The target is a DNA-binding NtrC family response regulator from Acidobacteriaceae.

Target sequence: MPEMIKTGLLLVDDDDDLRETLRLILEHGGFEVLSAGNVNDALKLIGANIFDVLVSDLHVPNDGDGLTVVSGVRHSNPKAVTVIFSAHPEMKAAAAAILAQTDEVFVSHRPS

Starting minibinder sequence: PKPAITLDKEFLKRYAKKHPSLAFKVKALIFDEFLQFAKENGEEIKINKDGSITITVELDDFLKSLKQ

Predicted complex (target, then binder):
Amino acid sequence: MPEMIKTGLLLVDDDDDLRETLRLILEHGGFEVLSAGNVNDALKLIGANIFDVLVSDLHVPNDGDGLTVVSGVRHSNPKAVTVIFSAHPEMKAAAAAILAQTDEVFVSHRPS
Amino acid sequence: PKPAITLDKEFLKRYAKKHPSLAFKVKALIFDEFLQFAKENGEEIKINKDGSITITVELDDFLKSLKQ
Repeated sequence: MPEMIKTGLLLVDDDDDLRETLRLILEHGGFEVLSAGNVNDALKLIGANIFDVLVSDLHVPNDGDGLTVVSGVRHSNPKAVTVIFSAHPEMKAAAAAILAQTDEVFVSHRPS
Repeated sequence: PKPAITLDKEFLKRYAKKHPSLAFKVKALIFDEFLQFAKENGEEIKINKDGSITITVELDDFLKSLKQ
């Protein structure tokens, strides 16, 4: 029997329903997903696991918390691929700084 | 709530070619699920003037469909 090795993915988003929606999508796509609703829980997961992919909001729950998560994941796995969500207009400058160290950015639109 | 994603023209060109990077595969996976749900449920799919596509879905309905 072939052995299935799933790519480890950390999903960070403070909206519980959106986070669960994305988790289901990504698990259906074959990723092994662990999720966190805030930066502290994300850092706990980073300390206990090696992740190949990070999908994170920049605001978790404070502006700039996504940068902390990106730094943590890349310290743990320098080859990790990062995908960033941003719906906050003021975060375009921060998204540009993160883009220098990230592979893809979604622009998401949510009513505040 | 009605979250929406917007996919720019450059992403869509790469998607049409099935470009294989891991980051692109993650983005494409999310796009595929939003698109499929929107098509099946008559949700809005908007083609913007700059060539980008915005897909808007009702989150509660989307989440329920994924739990099935």

Every structure here, and every gain, loss or lack of change, is a computed estimate rather than a measurement.

Q: Each trial mutates the reference, the best binder so far, and its mutations are kept only if they improve on it. Binder Ile30, in helix 2, rests against target Leu22, Leu26 and Phe106. What does p.Ile30Leu do?

A: It is expected to hurt greatly. No reliable bound arrangement emerges. Leucine is equally large and hydrophobic but branches differently, so this patch probably demands a particular shape.

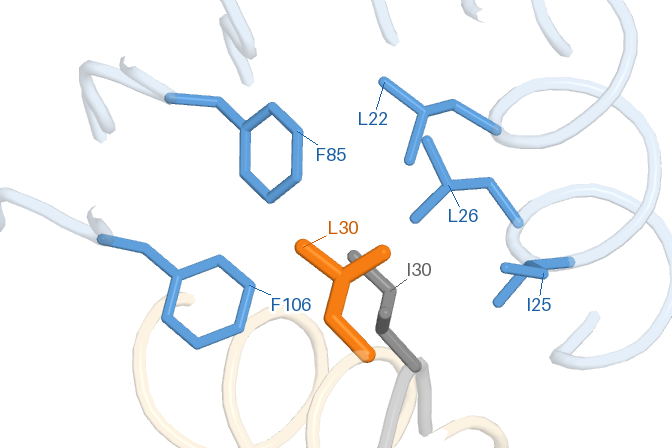
Binder p.Ile30Leu near target Leu22, Leu26 and Phe106, with the old side chain gray, the new one orange and target residues blue. In every panel, a dashed line is a polar contact in that particular model; a bond that most other predictions lack is treated as absent in the text.

Q: In binder helix 3, Phe62 lies against target Thr21 and Ile25. How does p.Phe62Tyr fare?

A: The variant is far less likely to bind, by the model, and cannot be placed with confidence. The added hydroxyl may lack room or a hydrogen-bond partner.

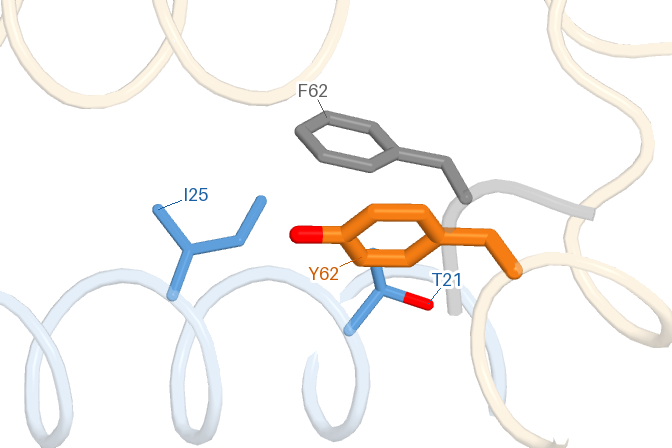
Binder p.Phe62Tyr beside target Thr21 and Ile25.

Q: Binder Arg14, in helix 1, forms a salt bridge with target Glu104, while Val26, in helix 2, contacts target Phe31 and Val83. What follows from p.Arg14Ala with p.Val26Ile?

A: The pair is expected to hurt. Ala14 makes no lasting contact, and Ile26 keeps target Phe31 but trades Val83 for Val53. Either the lost charge pair or the altered packing could be responsible.

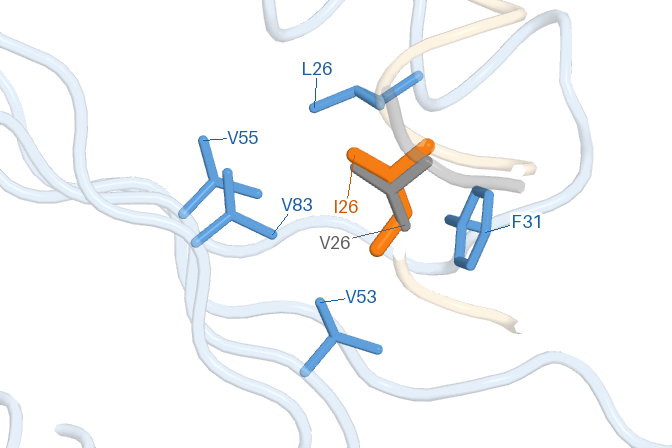
Binder p.Val26Ile among target Phe31, Val53 and Val83.

Q: Binder Leu7, in strand 1, touches target Phe106, as does Ile30, which also meets target Leu22 and Leu26. What about p.Leu7Ile with p.Ile30Trp?

A: By the model, binding becomes much less likely, and the complex has no dependable structure. Bulky tryptophan is a plausible culprit where even leucine fits poorly, though Ile7 may contribute.

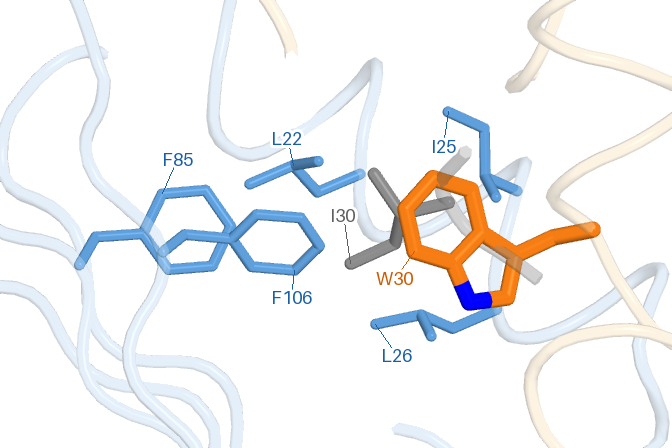
Binder p.Ile30Trp, overlaid on the reference pose, near target Leu22, Leu26 and Phe106.

Q: Binder Pro3, in strand 1, only grazes target His109 and Arg110. What happens with p.Pro3Ile?

A: This mutation is expected to help, and the variant becomes the reference. Ile3 settles against target Leu18 and Arg110, while binder Lys2 and Ala4 gain contact with target Pro111. Isoleucine probably offers more nonpolar surface and suits an extended strand better than proline does.

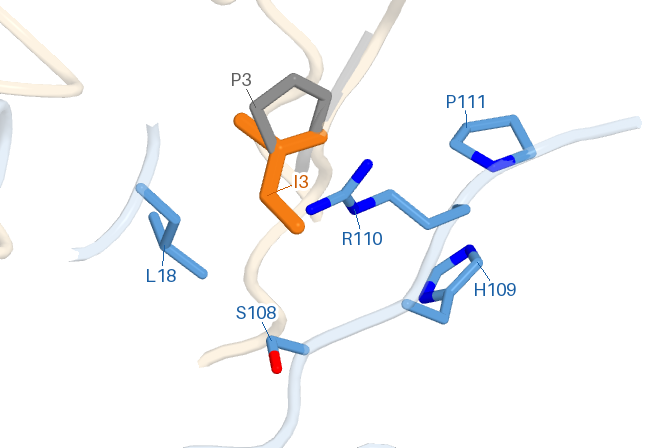
Binder p.Pro3Ile with target Leu18, His109, Arg110 and Pro111.

Q: Binder Ala23, in helix 2, meets target Val81, Asp103 and Glu104; Leu63, in helix 3, meets target Asp17, Glu20 and Thr21. How do p.Ala23Gly and p.Leu63Tyr compare?

A: The predicted outcome is about the same. Gly23 only brushes the target, and Tyr63 shifts from target Asp17 toward Leu24. Binder Leu66 gains target His28 but loses Thr21, and binder Ile30 loses target Leu22. Both sites may be tolerant, or their effects may cancel.

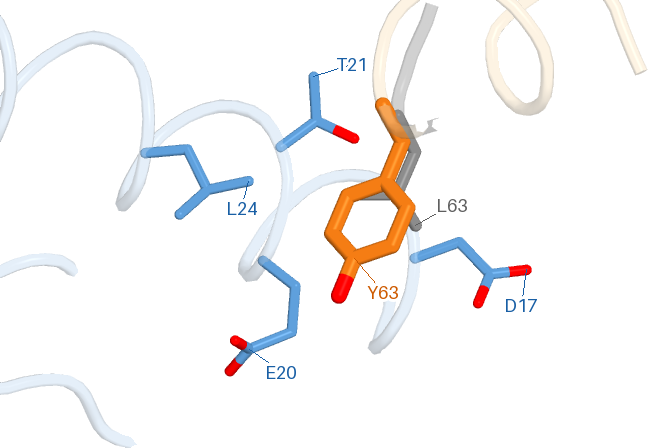
Binder p.Leu63Tyr alongside target Asp17, Glu20, Thr21 and Leu24.

Q: Binder Glu33, in helix 2, leans on target Ile25. What does reversing its charge with p.Glu33Lys do?

A: It is expected neither to help nor to hurt. Lys33 also leans on target Ile25, suggesting that the side chain's carbon stem matters more than its charged tip.

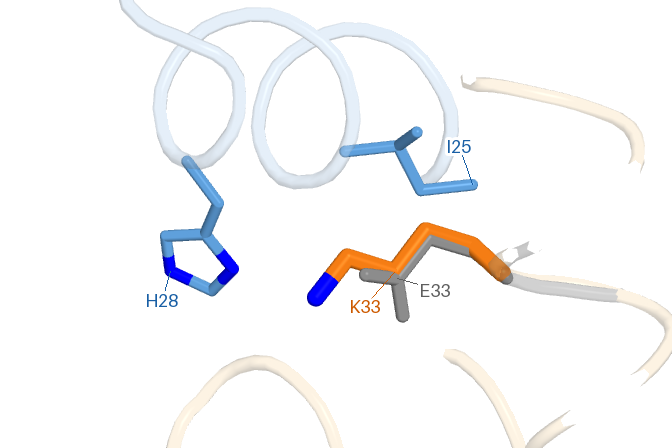
Binder p.Glu33Lys near target Ile25 and His28.

Q: Binder Leu7 contacts target Phe106, and Leu66, in helix 3, covers target Thr21, Leu24 and Ile25. What comes of p.Leu7Tyr with p.Leu66Arg?

A: The variant is about as likely to bind, by the model. Tyr7 retains target Phe106, while Arg66 just skims target Leu24. Binder Pro1 and Phe34 pick up target Asp17 and Thr21, respectively, and binder Ile30 loses target Leu26. A ring seems an acceptable substitute at position 7, and the packing at 66 may be dispensable.

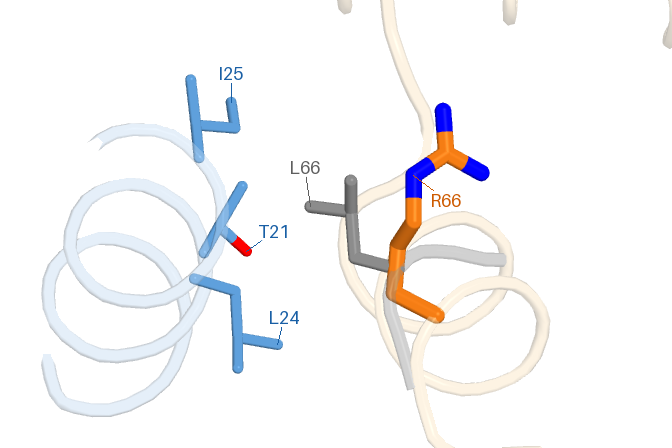
Binder p.Leu66Arg by target Thr21, Leu24 and Ile25.

Q: What if binder Leu66, over target Thr21, Leu24 and Ile25, changes alone through p.Leu66Gln?

A: Little difference is predicted. Gln66 keeps target Leu24 and Ile25 but lets go of Thr21. Near the binder's end, a polar group can probably stay in water.

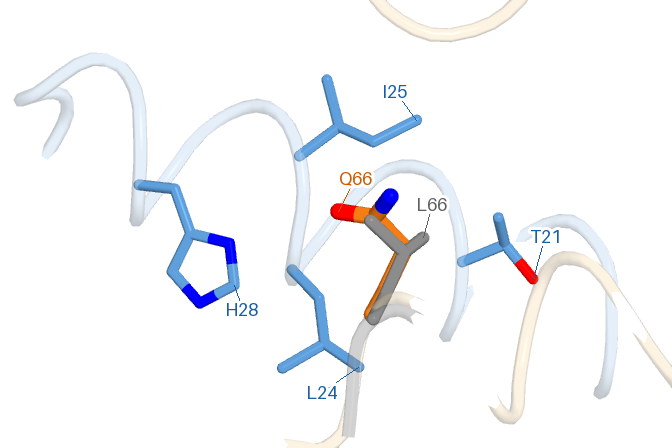
Binder p.Leu66Gln with target Thr21, Leu24, Ile25 and His28.

Q: How does the smaller side chain of p.Leu66Val do on that patch of target Thr21, Leu24 and Ile25?

A: By the model, the chance of binding is essentially unchanged. Val66 preserves those contacts, and binder Lys67 reaches target Leu24. This position appears undemanding about both size and polarity.

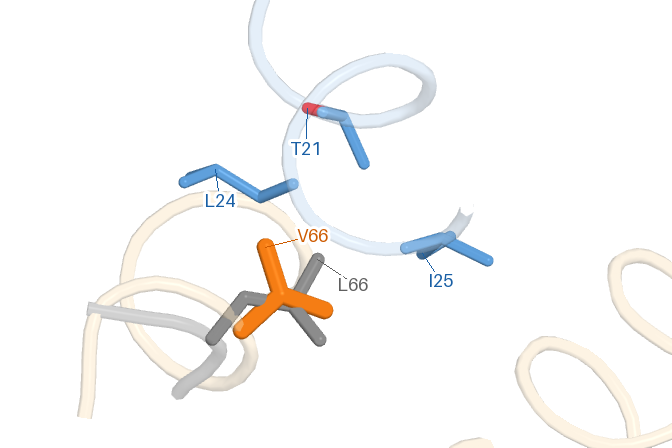
Binder p.Leu66Val facing target Thr21, Leu24 and Ile25.

Q: Binder Ile3 lies on target Leu18 and Arg110; binder Leu22, in helix 2, lies on target Phe31, Val53 and Val81. What is the effect of p.Ile3Arg with p.Leu22Phe?

A: Together they are expected to hurt badly. Arg3 keeps its neighbors and forms a salt bridge with target Asp15, but brings positive charge close to target Arg110. Phe22 adds target Thr7, while binder Ala4 loses target Pro111 and binder Leu63 loses target Asp17. Repulsion or crowding by the ring could outweigh the new contacts.

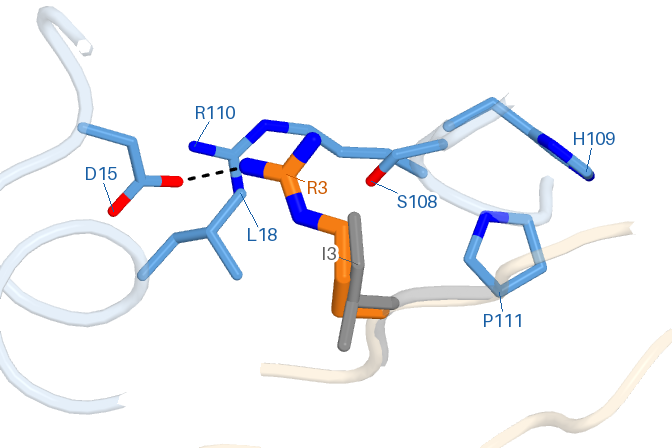
Binder p.Ile3Arg among target Asp15, Leu18, His109 and Arg110.

Q: In binder strand 1, Ala4 and Thr6 make backbone hydrogen bonds with target His109 and Val107, respectively, and Ala4 also nestles against target His109 and Pro111. What do p.Ala4Gln and p.Thr6Met do?

A: Their combined effect is predicted to be neutral. The backbone bonds persist; Gln4 packs against target Pro111 but no longer His109, and Met6 adds packing against target Val107. Pairing through the backbone probably leaves these side chains some freedom.

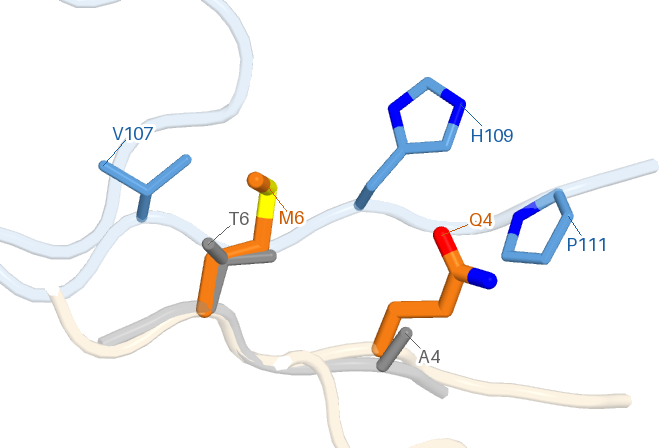
Binder p.Ala4Gln and p.Thr6Met opposite target Val107, His109 and Pro111.

Q: On the same binder strand, Ile3 touches target Leu18 and Arg110, and Ile5 touches target Phe106. What results from p.Ile3Ala with p.Ile5Arg?

A: The model makes this variant far less likely to bind. Ala3 has no steady partner, and Arg5 leaves target Phe106, hydrogen-bonding to Ser108 instead. The backbone bonds from binder Ala4 and Thr6 disappear. The isoleucines may hold the strand in place, though their separate shares are unknown.

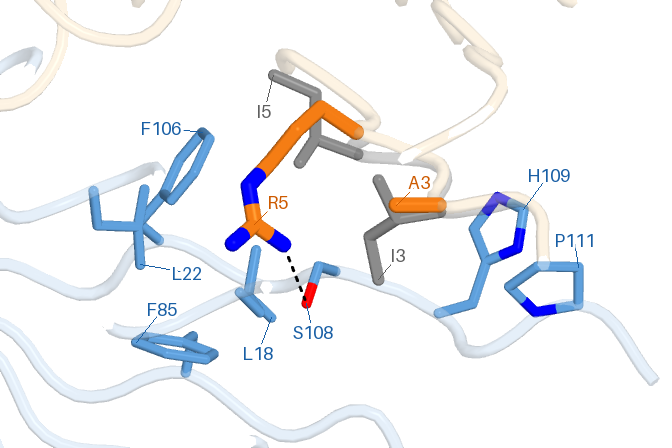
Binder p.Ile3Ala and p.Ile5Arg near target Leu18, Phe106, Ser108 and His109.

Q: In binder helix 2, Ala23 contacts target Val81, Asp103 and Glu104, and Phe24 lightly brushes target Glu104. How do p.Ala23Leu and p.Phe24Ile fare?

A: The variant is more likely to bind, by the model, and becomes the reference with both mutations. Leu23 keeps target Val81 and Asp103, while Ile24 has no stable contact. Binder Arg14 loses its salt bridge, Ala4 loses target Pro111, and Val26 loses target Val83. The contacts do not explain the gain.

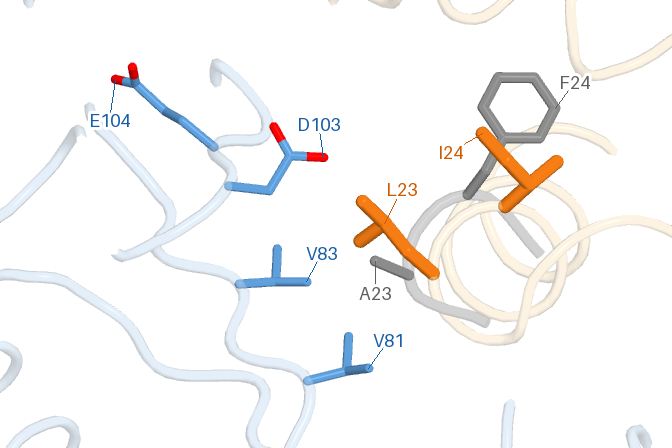
Binder p.Ala23Leu and p.Phe24Ile near target Val81, Asp103 and Glu104.

Q: Further along binder helix 2, Leu29 sits on target Gly29 and Phe31, and Glu33 on target Ile25. What about p.Leu29Glu with p.Glu33Val?

A: This combination is expected to hurt. Glu29 touches target Ile25 and Gly29 and hydrogen-bonds to His28, but gives up Phe31. Val33 stays on target Ile25, and binder Ile30 and Phe34 regain target Leu26 and Ile25, respectively. A charge in place of nonpolar cover for Phe31 may be costly, although valine could also weaken the helix.

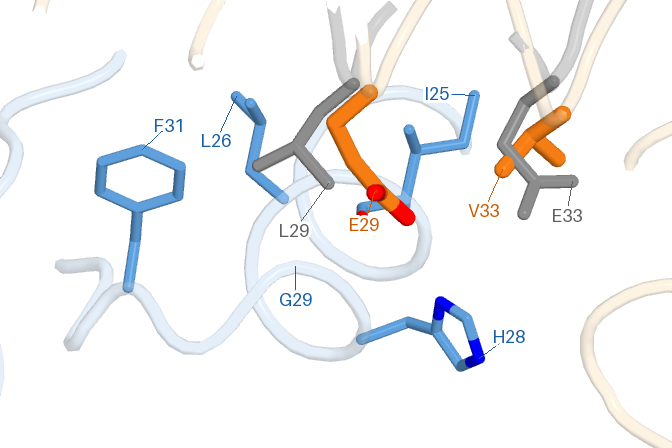
Binder p.Leu29Glu and p.Glu33Val beside target Ile25, His28, Gly29 and Phe31.

Q: Binder Leu23 contacts target Val81 and Asp103, while Leu29 contacts target Gly29 and Phe31. What happens with p.Leu23Ala and p.Leu29Ile?

A: They are expected to help, and both pass into the new reference. Ile29 keeps the old partners and adds target Ile25. Ala23 and Ile24 touch target Glu104, binder Arg14 recovers its salt bridge, and binder Ala4 regains target Pro111. Broader nonpolar cover at 29, or room freed at 23, could explain the improvement.

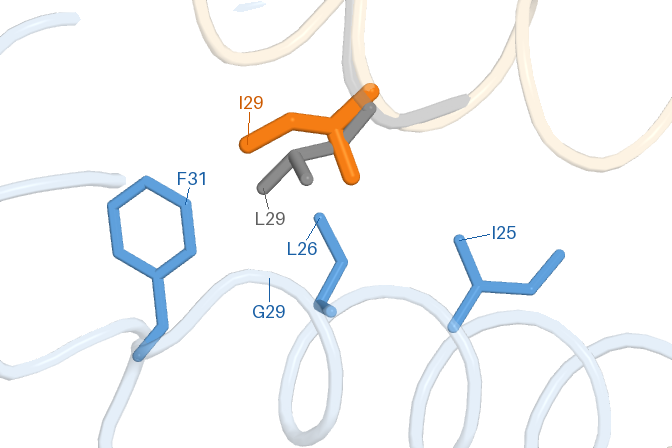
Binder p.Leu29Ile against target Ile25, Gly29 and Phe31.

Q: Binder Ala4 pairs with the backbone of target His109 and packs against His109 and Pro111; binder Ile24 touches target Glu104. What do p.Ala4Ser and p.Ile24Phe do?

A: Binding is less likely, by the model. Ser4 keeps the backbone bond but loses the packing, and Phe24 scarcely reaches target Glu104. Binder Ala23 and Val26 gain target Val81 and Val53, respectively. Together with the earlier gain involving Ile24, this suggests a preference for isoleucine there, but serine may share the blame.

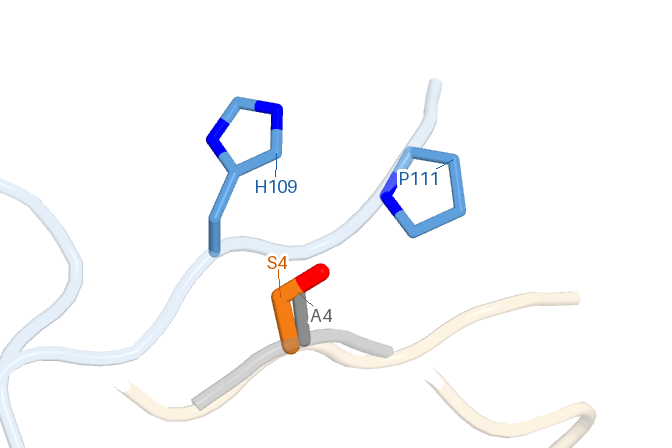
Binder p.Ala4Ser next to target His109 and Pro111.

Q: Binder Glu10, in helix 1, has no lasting contact with the target. What does p.Glu10Lys do?

A: No real change is expected. Lys10 also stays clear, so the charge is probably too distant to matter.

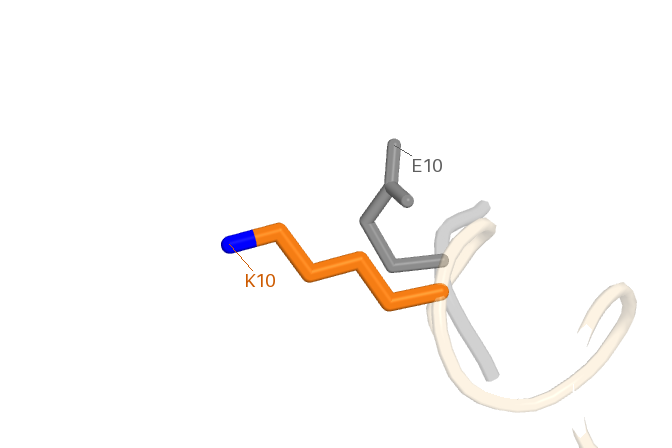
Binder p.Glu10Lys, with no target residue close enough to draw.

Q: Binder Leu7 rests on target Phe106, and Leu66 on target Thr21, Leu24 and Ile25. What follows from p.Leu7Lys with p.Leu66Val?

A: These mutations are expected to hurt. Lys7 makes no steady contact, Val66 loses target Thr21, and binder Phe34 loses target Ile25. Since Val66 alone was neutral in an earlier reference, lost packing against target Phe106 is the likelier cause.

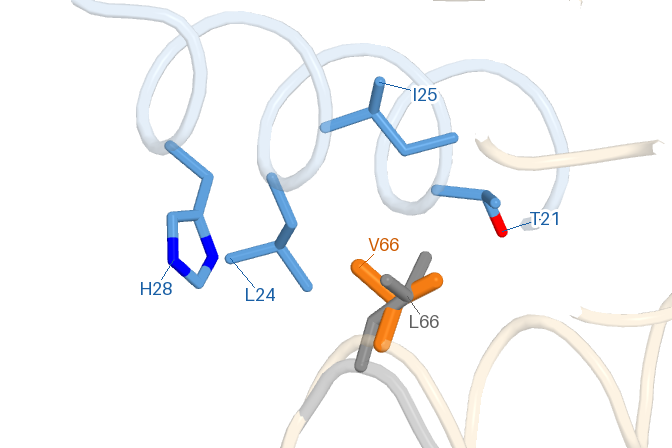
Binder p.Leu66Val near target Thr21, Leu24, Ile25 and His28.

The best design overall carries p.Pro3Ile, p.Phe24Ile and p.Leu29Ile, with position 23 back to alanine. By the model, it is far more likely to bind than the starting design, and its interface is predicted with confidence.

Final binder sequence: PKIAITLDKEFLKRYAKKHPSLAIKVKAIIFDEFLQFAKENGEEIKINKDGSITITVELDDFLKSLKQ

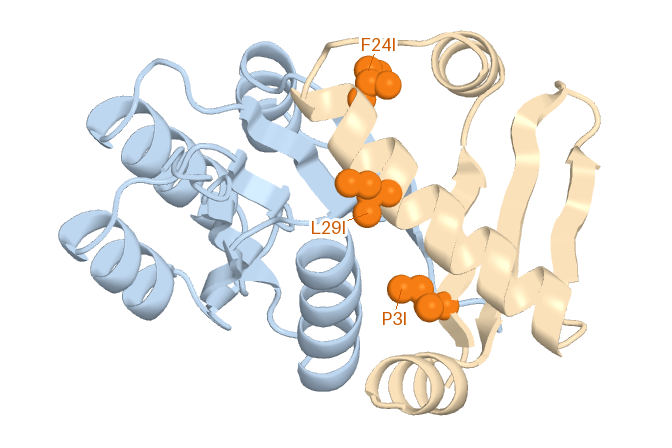
The final complex, with the target pale blue, the binder pale orange and side chains that differ from the start as orange spheres.

The predictions favor a binder strand paired with target Val107 and His109, with isoleucine at binder position 3 against target Leu18 and nonpolar side chains at 5 and 7 against target Phe106. In the helices they favor closely fitted hydrophobic residues, above all binder Ile30 on target Leu22, Leu26 and Phe106, and binder Phe62 on target Thr21 and Ile25. Binder Leu22, Val26 and Ile29 cover target Phe31, while binder Arg14 and Lys27 offer positive charge to target Glu104. Isoleucine at binder positions 24 and 29 is favored only in combination with other changes.

Binder position 66 accepts varied side chains, and positions 10 and 33 accept either charge. The predictions argue against even modest changes at 30 and 62 and, less directly, against charges at 3, 5, 7 and 29, even when they bring a new hydrogen bond or salt bridge.